# Designing a nanobody against a bacterial PqqD family protein

The nanobody covers a patch of strands and loops on a bacterial PqqD family protein, where valine, leucine and tyrosine side chains lie beside an acidic loop. All structures and binding outcomes here come from computation, and none from experiment.

Target: MNKSKKSFKIADEVVVSKINDESVLLNLNTGIYFQVNDLGSFIISELSEFISLNSLQNKIMKNFDVTASECESDLLKFIEALEEKNLLHFQ

Starting nanobody: QVQLQESGGGLVQAGGSLRLSCAASAAISSFIIMGWYRQAPGKERAAAAAAASDGRTAAADSVKGRFTISRDNAKNTVYLQMNSLKPEDTAVYYCAAMDRGSTEFPYWGQGTQVTVSS

The two are predicted to dock like this:
Amino acid sequence: MNKSKKSFKIADEVVVSKINDESVLLNLNTGIYFQVNDLGSFIISELSEFISLNSLQNKIMKNFDVTASECESDLLKFIEALEEKNLLHFQ
Amino acid sequence: QVQLQESGGGLVQAGGSLRLSCAASAAISSFIIMGWYRQAPGKERAAAAAAASDGRTAAADSVKGRFTISRDNAKNTVYLQMNSLKPEDTAVYYCAAMDRGSTEFPYWGQGTQVTVSS
Repeated sequence: MNKSKKSFKIADEVVVSKINDESVLLNLNTGIYFQVNDLGSFIISELSEFISLNSLQNKIMKNFDVTASECESDLLKFIEALEEKNLLHFQ
Repeated sequence: QVQLQESGGGLVQAGGSLRLSCAASAAISSFIIMGWYRQAPGKERAAAAAAASDGRTAAADSVKGRFTISRDNAKNTVYLQMNSLKPEDTAVYYCAAMDRGSTEFPYWGQGTQVTVSS
């Protein structure tokens, strides 16, 4: 079982700066720096408040032409990458 | 070359407040992130607070709720409002800036000393 039951948002100590269609994230506690493309930047914008994986998937599918299976797979990989970088806070 | 100049440091009693200023030689709207870092005696430099060009801000856990970063683009100045100061906040405070195209902070000020007495 994955983390699909939890809500998450960008951690409070992470500053996000949007540059054109991309974003840069910096965790002030760890110093970790992370840059994301336009899809990643959209996802980051939806993580300003706590959101479930299912709700986030629905928002992506409303704004991008992707299948449910493609979205779920790519989103899980992206969320896992953010977690590995200490960029998320879970509730 | 971009220059950053800090001011506002000094001696303050615990529980007190200080406001640090960082004046930039270039328009601060051109920086994607500006931040305040600090280095306490015997410790490595660590982030305290940072602000993105669009006004979003964050603070390290150690100062969350006590320190607030702000930007004044018209004055090319970034501020750090420090409230409820503690002796462990004693450090040299550095202003830093990151322009687009960088993945690190290439620009740093010389630092300003903040000393919090008990």

Numbering runs sequentially along each chain, without an antibody scheme. Initially, the binder's CDR1 and CDR2 loops cover target Val15, Ser17 and Ile19, CDR3 reaches Leu26 and Tyr33, and the framework meets Asp12, Leu28 and Asn29. Every substitution is made in the binder and compared with the current lead, at first the starting nanobody.

## What do alanine 51 to glycine and aspartate 54 to asparagine do?

Result: Predicted binding is about the same, so neither is kept. In CDR2, position 51 only grazes target Val15, and position 54 only grazes Val16 and Lys18, before and after. Binder Arg56 gains a hydrogen bond to the target's Val14 backbone, while binder Ala50 loses its packing against Val15.

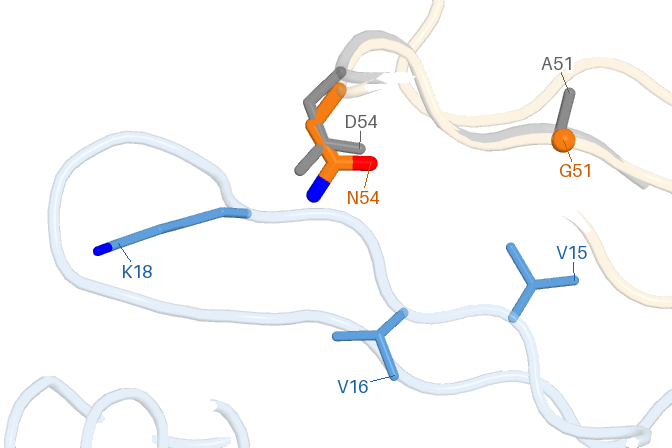
Alanine 51 to glycine and aspartate 54 to asparagine near target Val15, Val16 and Lys18, with old side chains gray, new ones orange and target residues blue. These views use one predicted model apiece and draw its polar contacts as dashes; the text goes by what most predictions agree on, which may be fewer bonds.

## What about serine 53 to isoleucine?

Result: Predicted binding is essentially unchanged, and serine stays. It only brushes target Ser17, whereas isoleucine makes a backbone hydrogen bond there and rests against Ile19. These added CDR2 contacts bring no evident benefit.

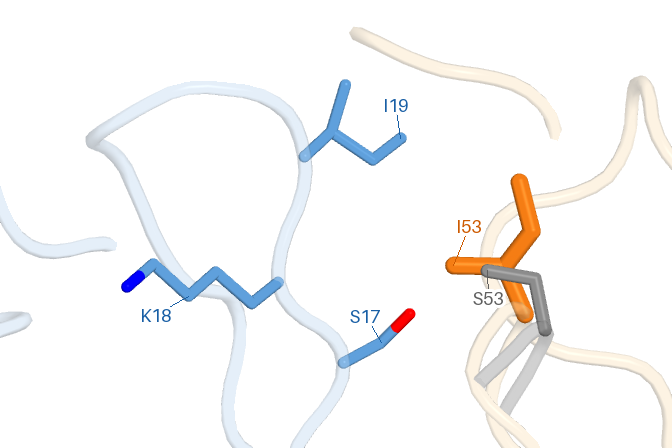
Serine 53 to isoleucine beside target Ser17, Lys18 and Ile19.

## How do isoleucine 33 to histidine, alanine 51 to tyrosine and alanine 58 to tyrosine fare?

Result: This design is predicted to bind far worse and is dropped. In the current lead, Ile33 of CDR1 and Ala58 of CDR2 flank target Val15. Bulky rings may crowd that surface, but the modelled complex is too uncertain to show which substitution matters.

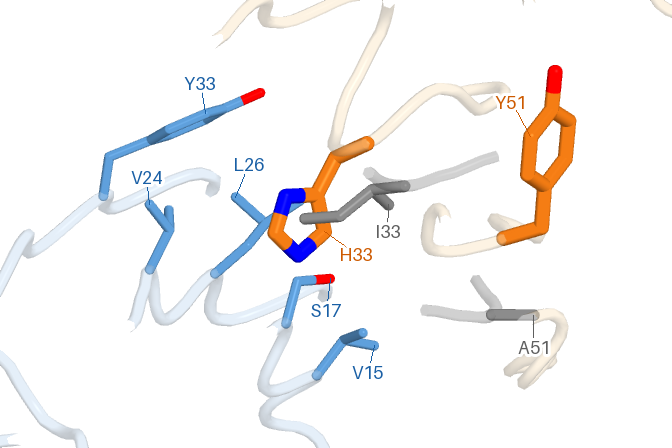
Isoleucine 33 to histidine and alanine 51 to tyrosine near target Val15, Ser17 and Leu26.

## What follows from alanine 59 to tyrosine, threonine 103 to lysine and phenylalanine 105 to threonine?

Result: Predicted binding is far worse, with no reliable placement, so the current lead stands. Ala59 and Thr103 have only glancing contacts, while Phe105 in CDR3 lies against target Leu26. Losing that hydrophobic ring is a plausible cause, though it is not isolated.

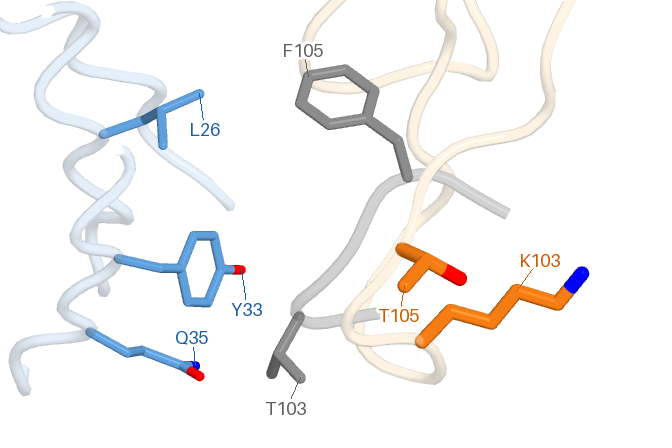
Phenylalanine 105 to threonine and threonine 103 to lysine, laid onto the earlier pose near target Leu26, Tyr33 and Gln35.

## What happens with alanine 52 to valine?

Result: The nanobody is predicted to bind far worse, so alanine stays. Ala52 sits against target Ser17, and with valine no trustworthy arrangement emerges. Valine's branching close to the backbone may fit this part of CDR2 poorly.

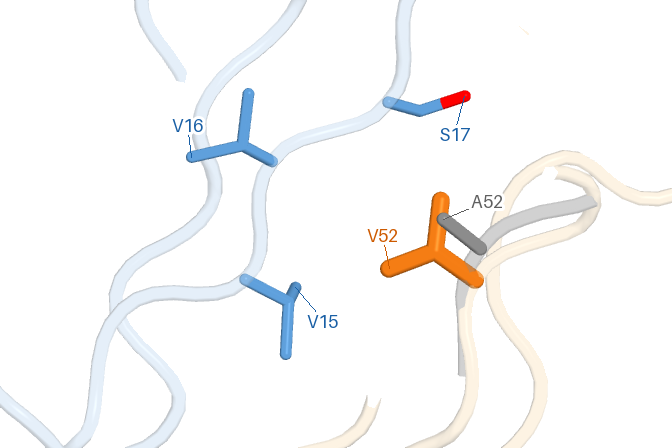
Alanine 52 to valine beside target Val15, Val16 and Ser17.

## What about isoleucine 33 to tyrosine, alanine 52 to glycine and phenylalanine 105 to serine?

Result: This combination is also predicted to bind far worse and is discarded. It alters the side chains covering target Val15, Ser17 and Leu26 all at once. The docking is uncertain, and the loss cannot be assigned to one position.

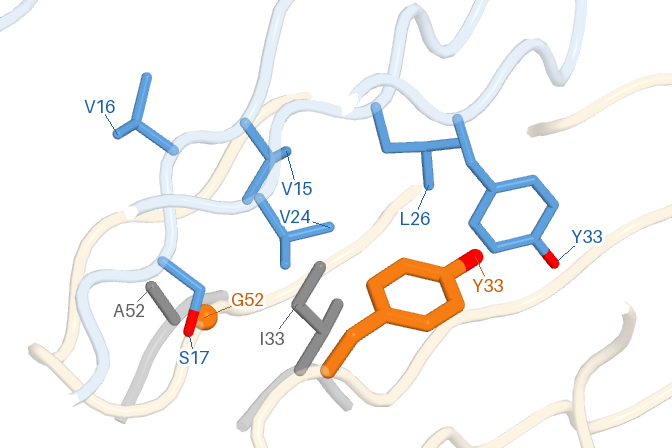
Isoleucine 33 to tyrosine and alanine 52 to glycine near target Val15, Ser17 and Leu26.

## How do alanine 58 to serine, arginine 100 to isoleucine and threonine 103 to arginine compare?

Result: The design is predicted to bind worse and is set aside. Ser58 keeps alanine's packing and adds hydrogen bonds to the target's Asp12 and Glu13 backbone. In CDR3, Ile100 and Arg103 turn light touches into packing against target Ile19 and Tyr33, respectively. These gains do not explain the decline.

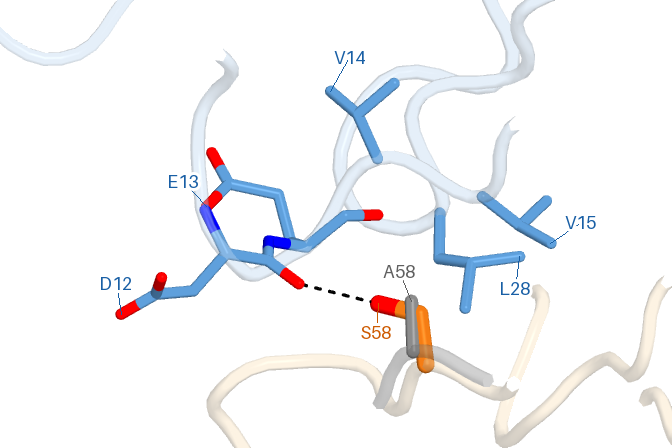
Alanine 58 to serine near target Asp12, Glu13 and Val15.

## What does alanine 58 to glycine do?

Result: Predicted binding is worse, and alanine remains. Its methyl group rests against target Glu13 and Val15, while glycine only skims Val15 and Leu28. Binder Ile33 and Ala50 also lose their packing on Val15. Despite gains at target Ser17 and Leu28, uncovering that valine seems costly.

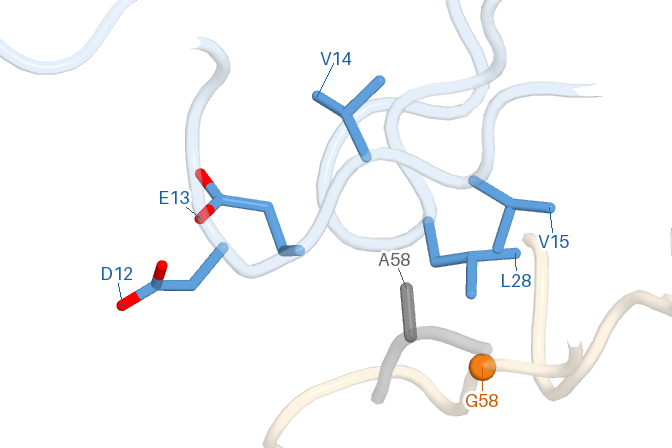
Alanine 58 to glycine near target Glu13, Val15 and Leu28.

## What follows from phenylalanine 31 to leucine, isoleucine 33 to alanine and threonine 103 to arginine?

Result: The prediction is for far worse binding, without a dependable complex, so none is kept. Phe31 in CDR1 has no steady target contact, and Thr103 has little. Shrinking Ile33 may leave a gap over target Val15 and Ser17, although the other substitutions could contribute.

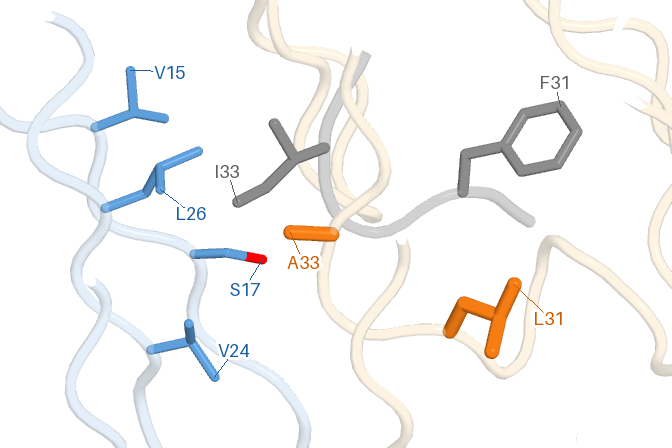
Isoleucine 33 to alanine and phenylalanine 31 to leucine, with target Val15, Ser17 and Leu26.

## What happens with isoleucine 33 to tryptophan?

Result: Tryptophan is predicted to bind far worse and is dropped, with no convincing placement found. Every replacement of Ile33, larger or smaller, accompanies a large loss, though only this one is tested alone. Isoleucine's shape probably matches the space over target Val15 and Ser17.

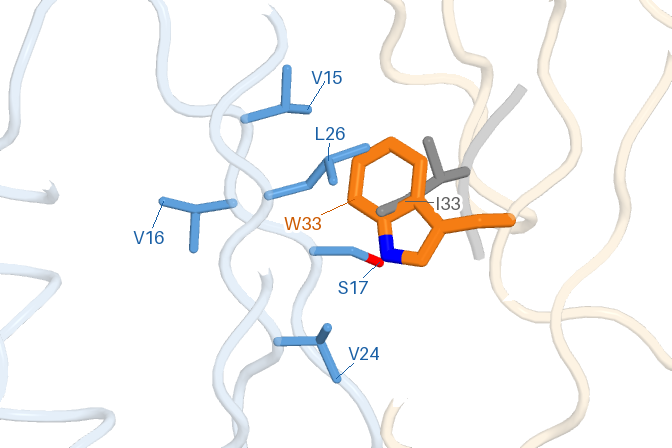
Isoleucine 33 to tryptophan near target Val15, Ser17 and Leu26.

## What does threonine 103 to lysine do alone?

Result: This design is predicted to bind better and becomes the current lead. Threonine scarcely reaches target Tyr33 and Gln35, but lysine lies against Tyr33, plausibly through its long hydrocarbon stem. The earlier loss involving Lys103 therefore probably comes from its companion substitutions.

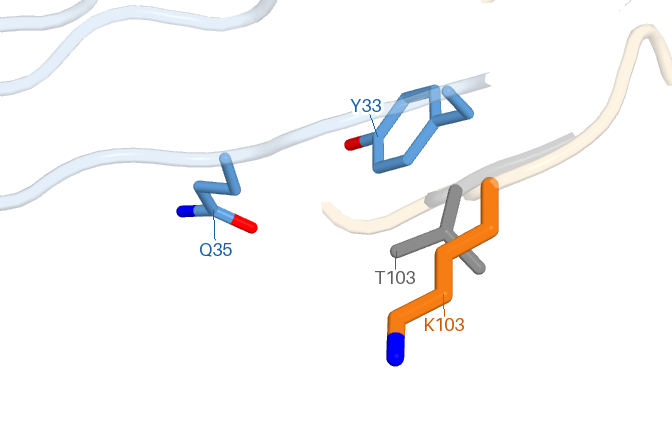
Threonine 103 to lysine beside target Tyr33 and Gln35.

## How do isoleucine 32 to proline, alanine 51 to isoleucine and alanine 52 to proline fare?

Result: Together they are predicted to bind better, and all are carried forward. Pro32 preserves the backbone hydrogen bond to target Ser17 and the packing on Ile19. Ile51 still only grazes Val15, while Pro52 covers Val15 as well as Ser17. Binder Arg56 leaves target Val16 to hydrogen-bond with the Ala11 and Asp12 backbone, and binder Ile33 loses contact with target Leu26.

Proline's compact ring may fit where valine's branches do not, and may stiffen the loops, but no substitution can take sole credit.

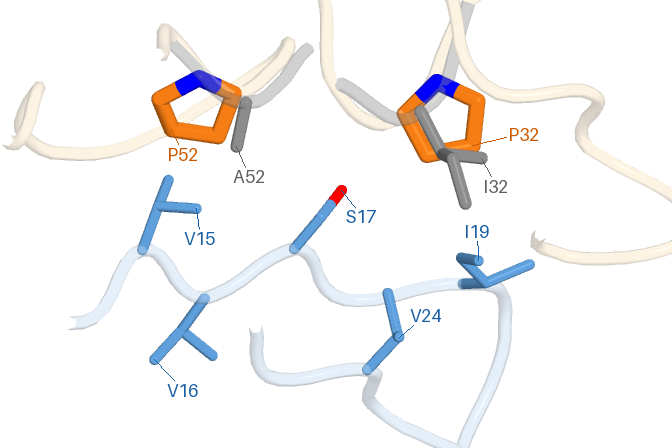
Isoleucine 32 to proline and alanine 52 to proline near target Val15, Ser17 and Ile19.

## What about proline 52 to tryptophan and serine 53 to asparagine?

Result: The pair is predicted to bind far worse and is discarded. Its position on the target is unresolved. Since position 53 tolerates isoleucine, the likelier cause is tryptophan overfilling Pro52's space against target Val15 and Ser17.

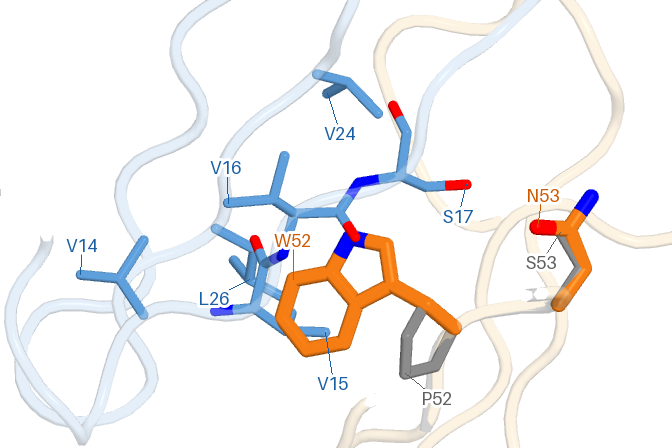
Proline 52 to tryptophan and serine 53 to asparagine, laid onto the earlier pose near target Val15, Val16 and Ser17.

## What do glutamate 104 to proline and proline 106 to aspartate do?

Result: Predicted binding is better, making this the current lead. Pro104 rests on target Tyr33, which glutamate hardly touches, while position 106 still has no steady contact. Binder Gly101 gains backbone hydrogen bonds to target Tyr33 and Gln35, although packing on Ile19 and Leu28 thins. Moving the proline may reshape CDR3 to suit this strand.

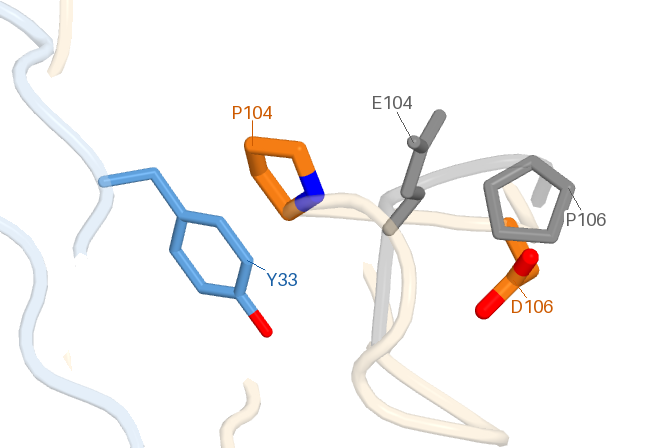
Glutamate 104 to proline and proline 106 to aspartate, with target Tyr33.

## How do alanine 58 to isoleucine, serine 102 to proline and lysine 103 to alanine compare?

Result: They are predicted to bind far worse and are not kept. Ile58 adds packing on target Leu28, but binder Ala50, Ile33 and Arg56 lose contacts with target Val15, Ser17 and Ala11, respectively. A new salt bridge from binder Arg100 to target Glu22 does not rescue the design. Positions 102 and 103 only brush target Tyr33, in the current lead as here. Isoleucine may nudge the interface apart, though its effect is not isolated.

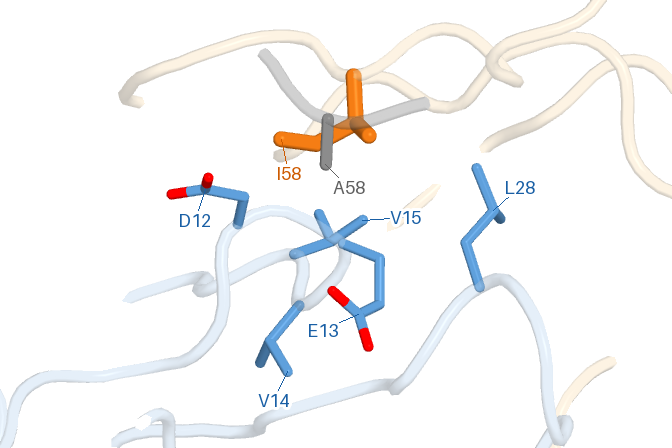
Alanine 58 to isoleucine near target Glu13, Val15 and Leu28.

## What happens with methionine 98 to leucine?

Result: Leucine is predicted to bind worse, so methionine stays. Met98 in CDR3 nestles against target Val24 and Tyr33, which the shorter, branched leucine hardly reaches. Binder Gly101 also loses its hydrogen bond to target Gln35. Reach appears to matter here as well as hydrophobicity.

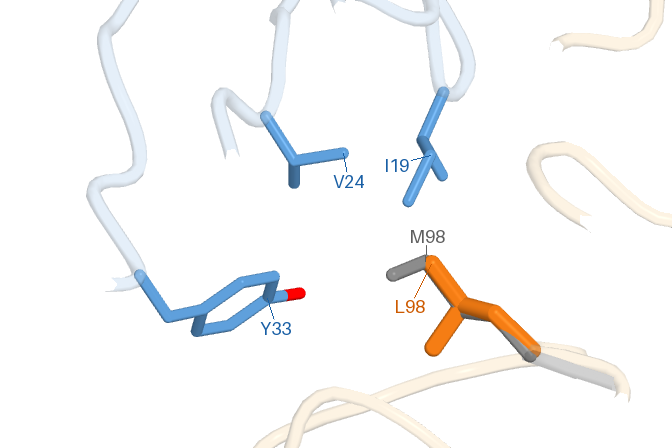
Methionine 98 to leucine near target Ile19, Val24 and Tyr33.

## What this target wants from a binder

The best design carries Pro32, Ile51, Pro52, Lys103, Pro104 and Asp106. It is predicted to bind far better than the starting nanobody, with a confidently modelled interface.

Final nanobody: QVQLQESGGGLVQAGGSLRLSCAASAAISSFPIMGWYRQAPGKERAAAAAIPSDGRTAAADSVKGRFTISRDNAKNTVYLQMNSLKPEDTAVYYCAAMDRGSKPFDYWGQGTQVTVSS

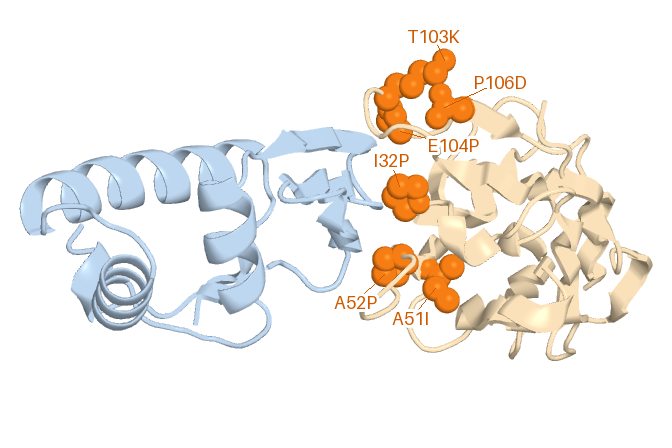
The final complex, with the target pale blue, the binder pale orange and side chains that differ from the start as orange spheres.

The predictions favor closely fitted nonpolar side chains over target Val15 and Ser17: Ile33, compact Pro52, and small Ala50 and Ala58. In CDR3, they favor flexible Met98 against target Val24 and Tyr33, Pro104 on Tyr33, and aromatic Phe105 on Leu26. Lysine is favored over threonine at 103, though its packing fades after CDR3 changes.

Polar contacts complete the modelled interface. The binder's Pro32 backbone meets target Ser17, its Gly101 backbone meets Tyr33 and Gln35, and Arg56 bonds to the backbone around Asp12. Framework Asp61 and Lys64, never varied, engage target Asn29 and Asp12, respectively.

The predictions argue against replacing Ile33, placing valine or tryptophan at 52, removing Ala58's methyl group or swapping Met98 for leucine. Enlarging Ala58 and shrinking Phe105 also look risky, though both are tested only in combinations. Extra contacts alone do not ensure better predicted binding.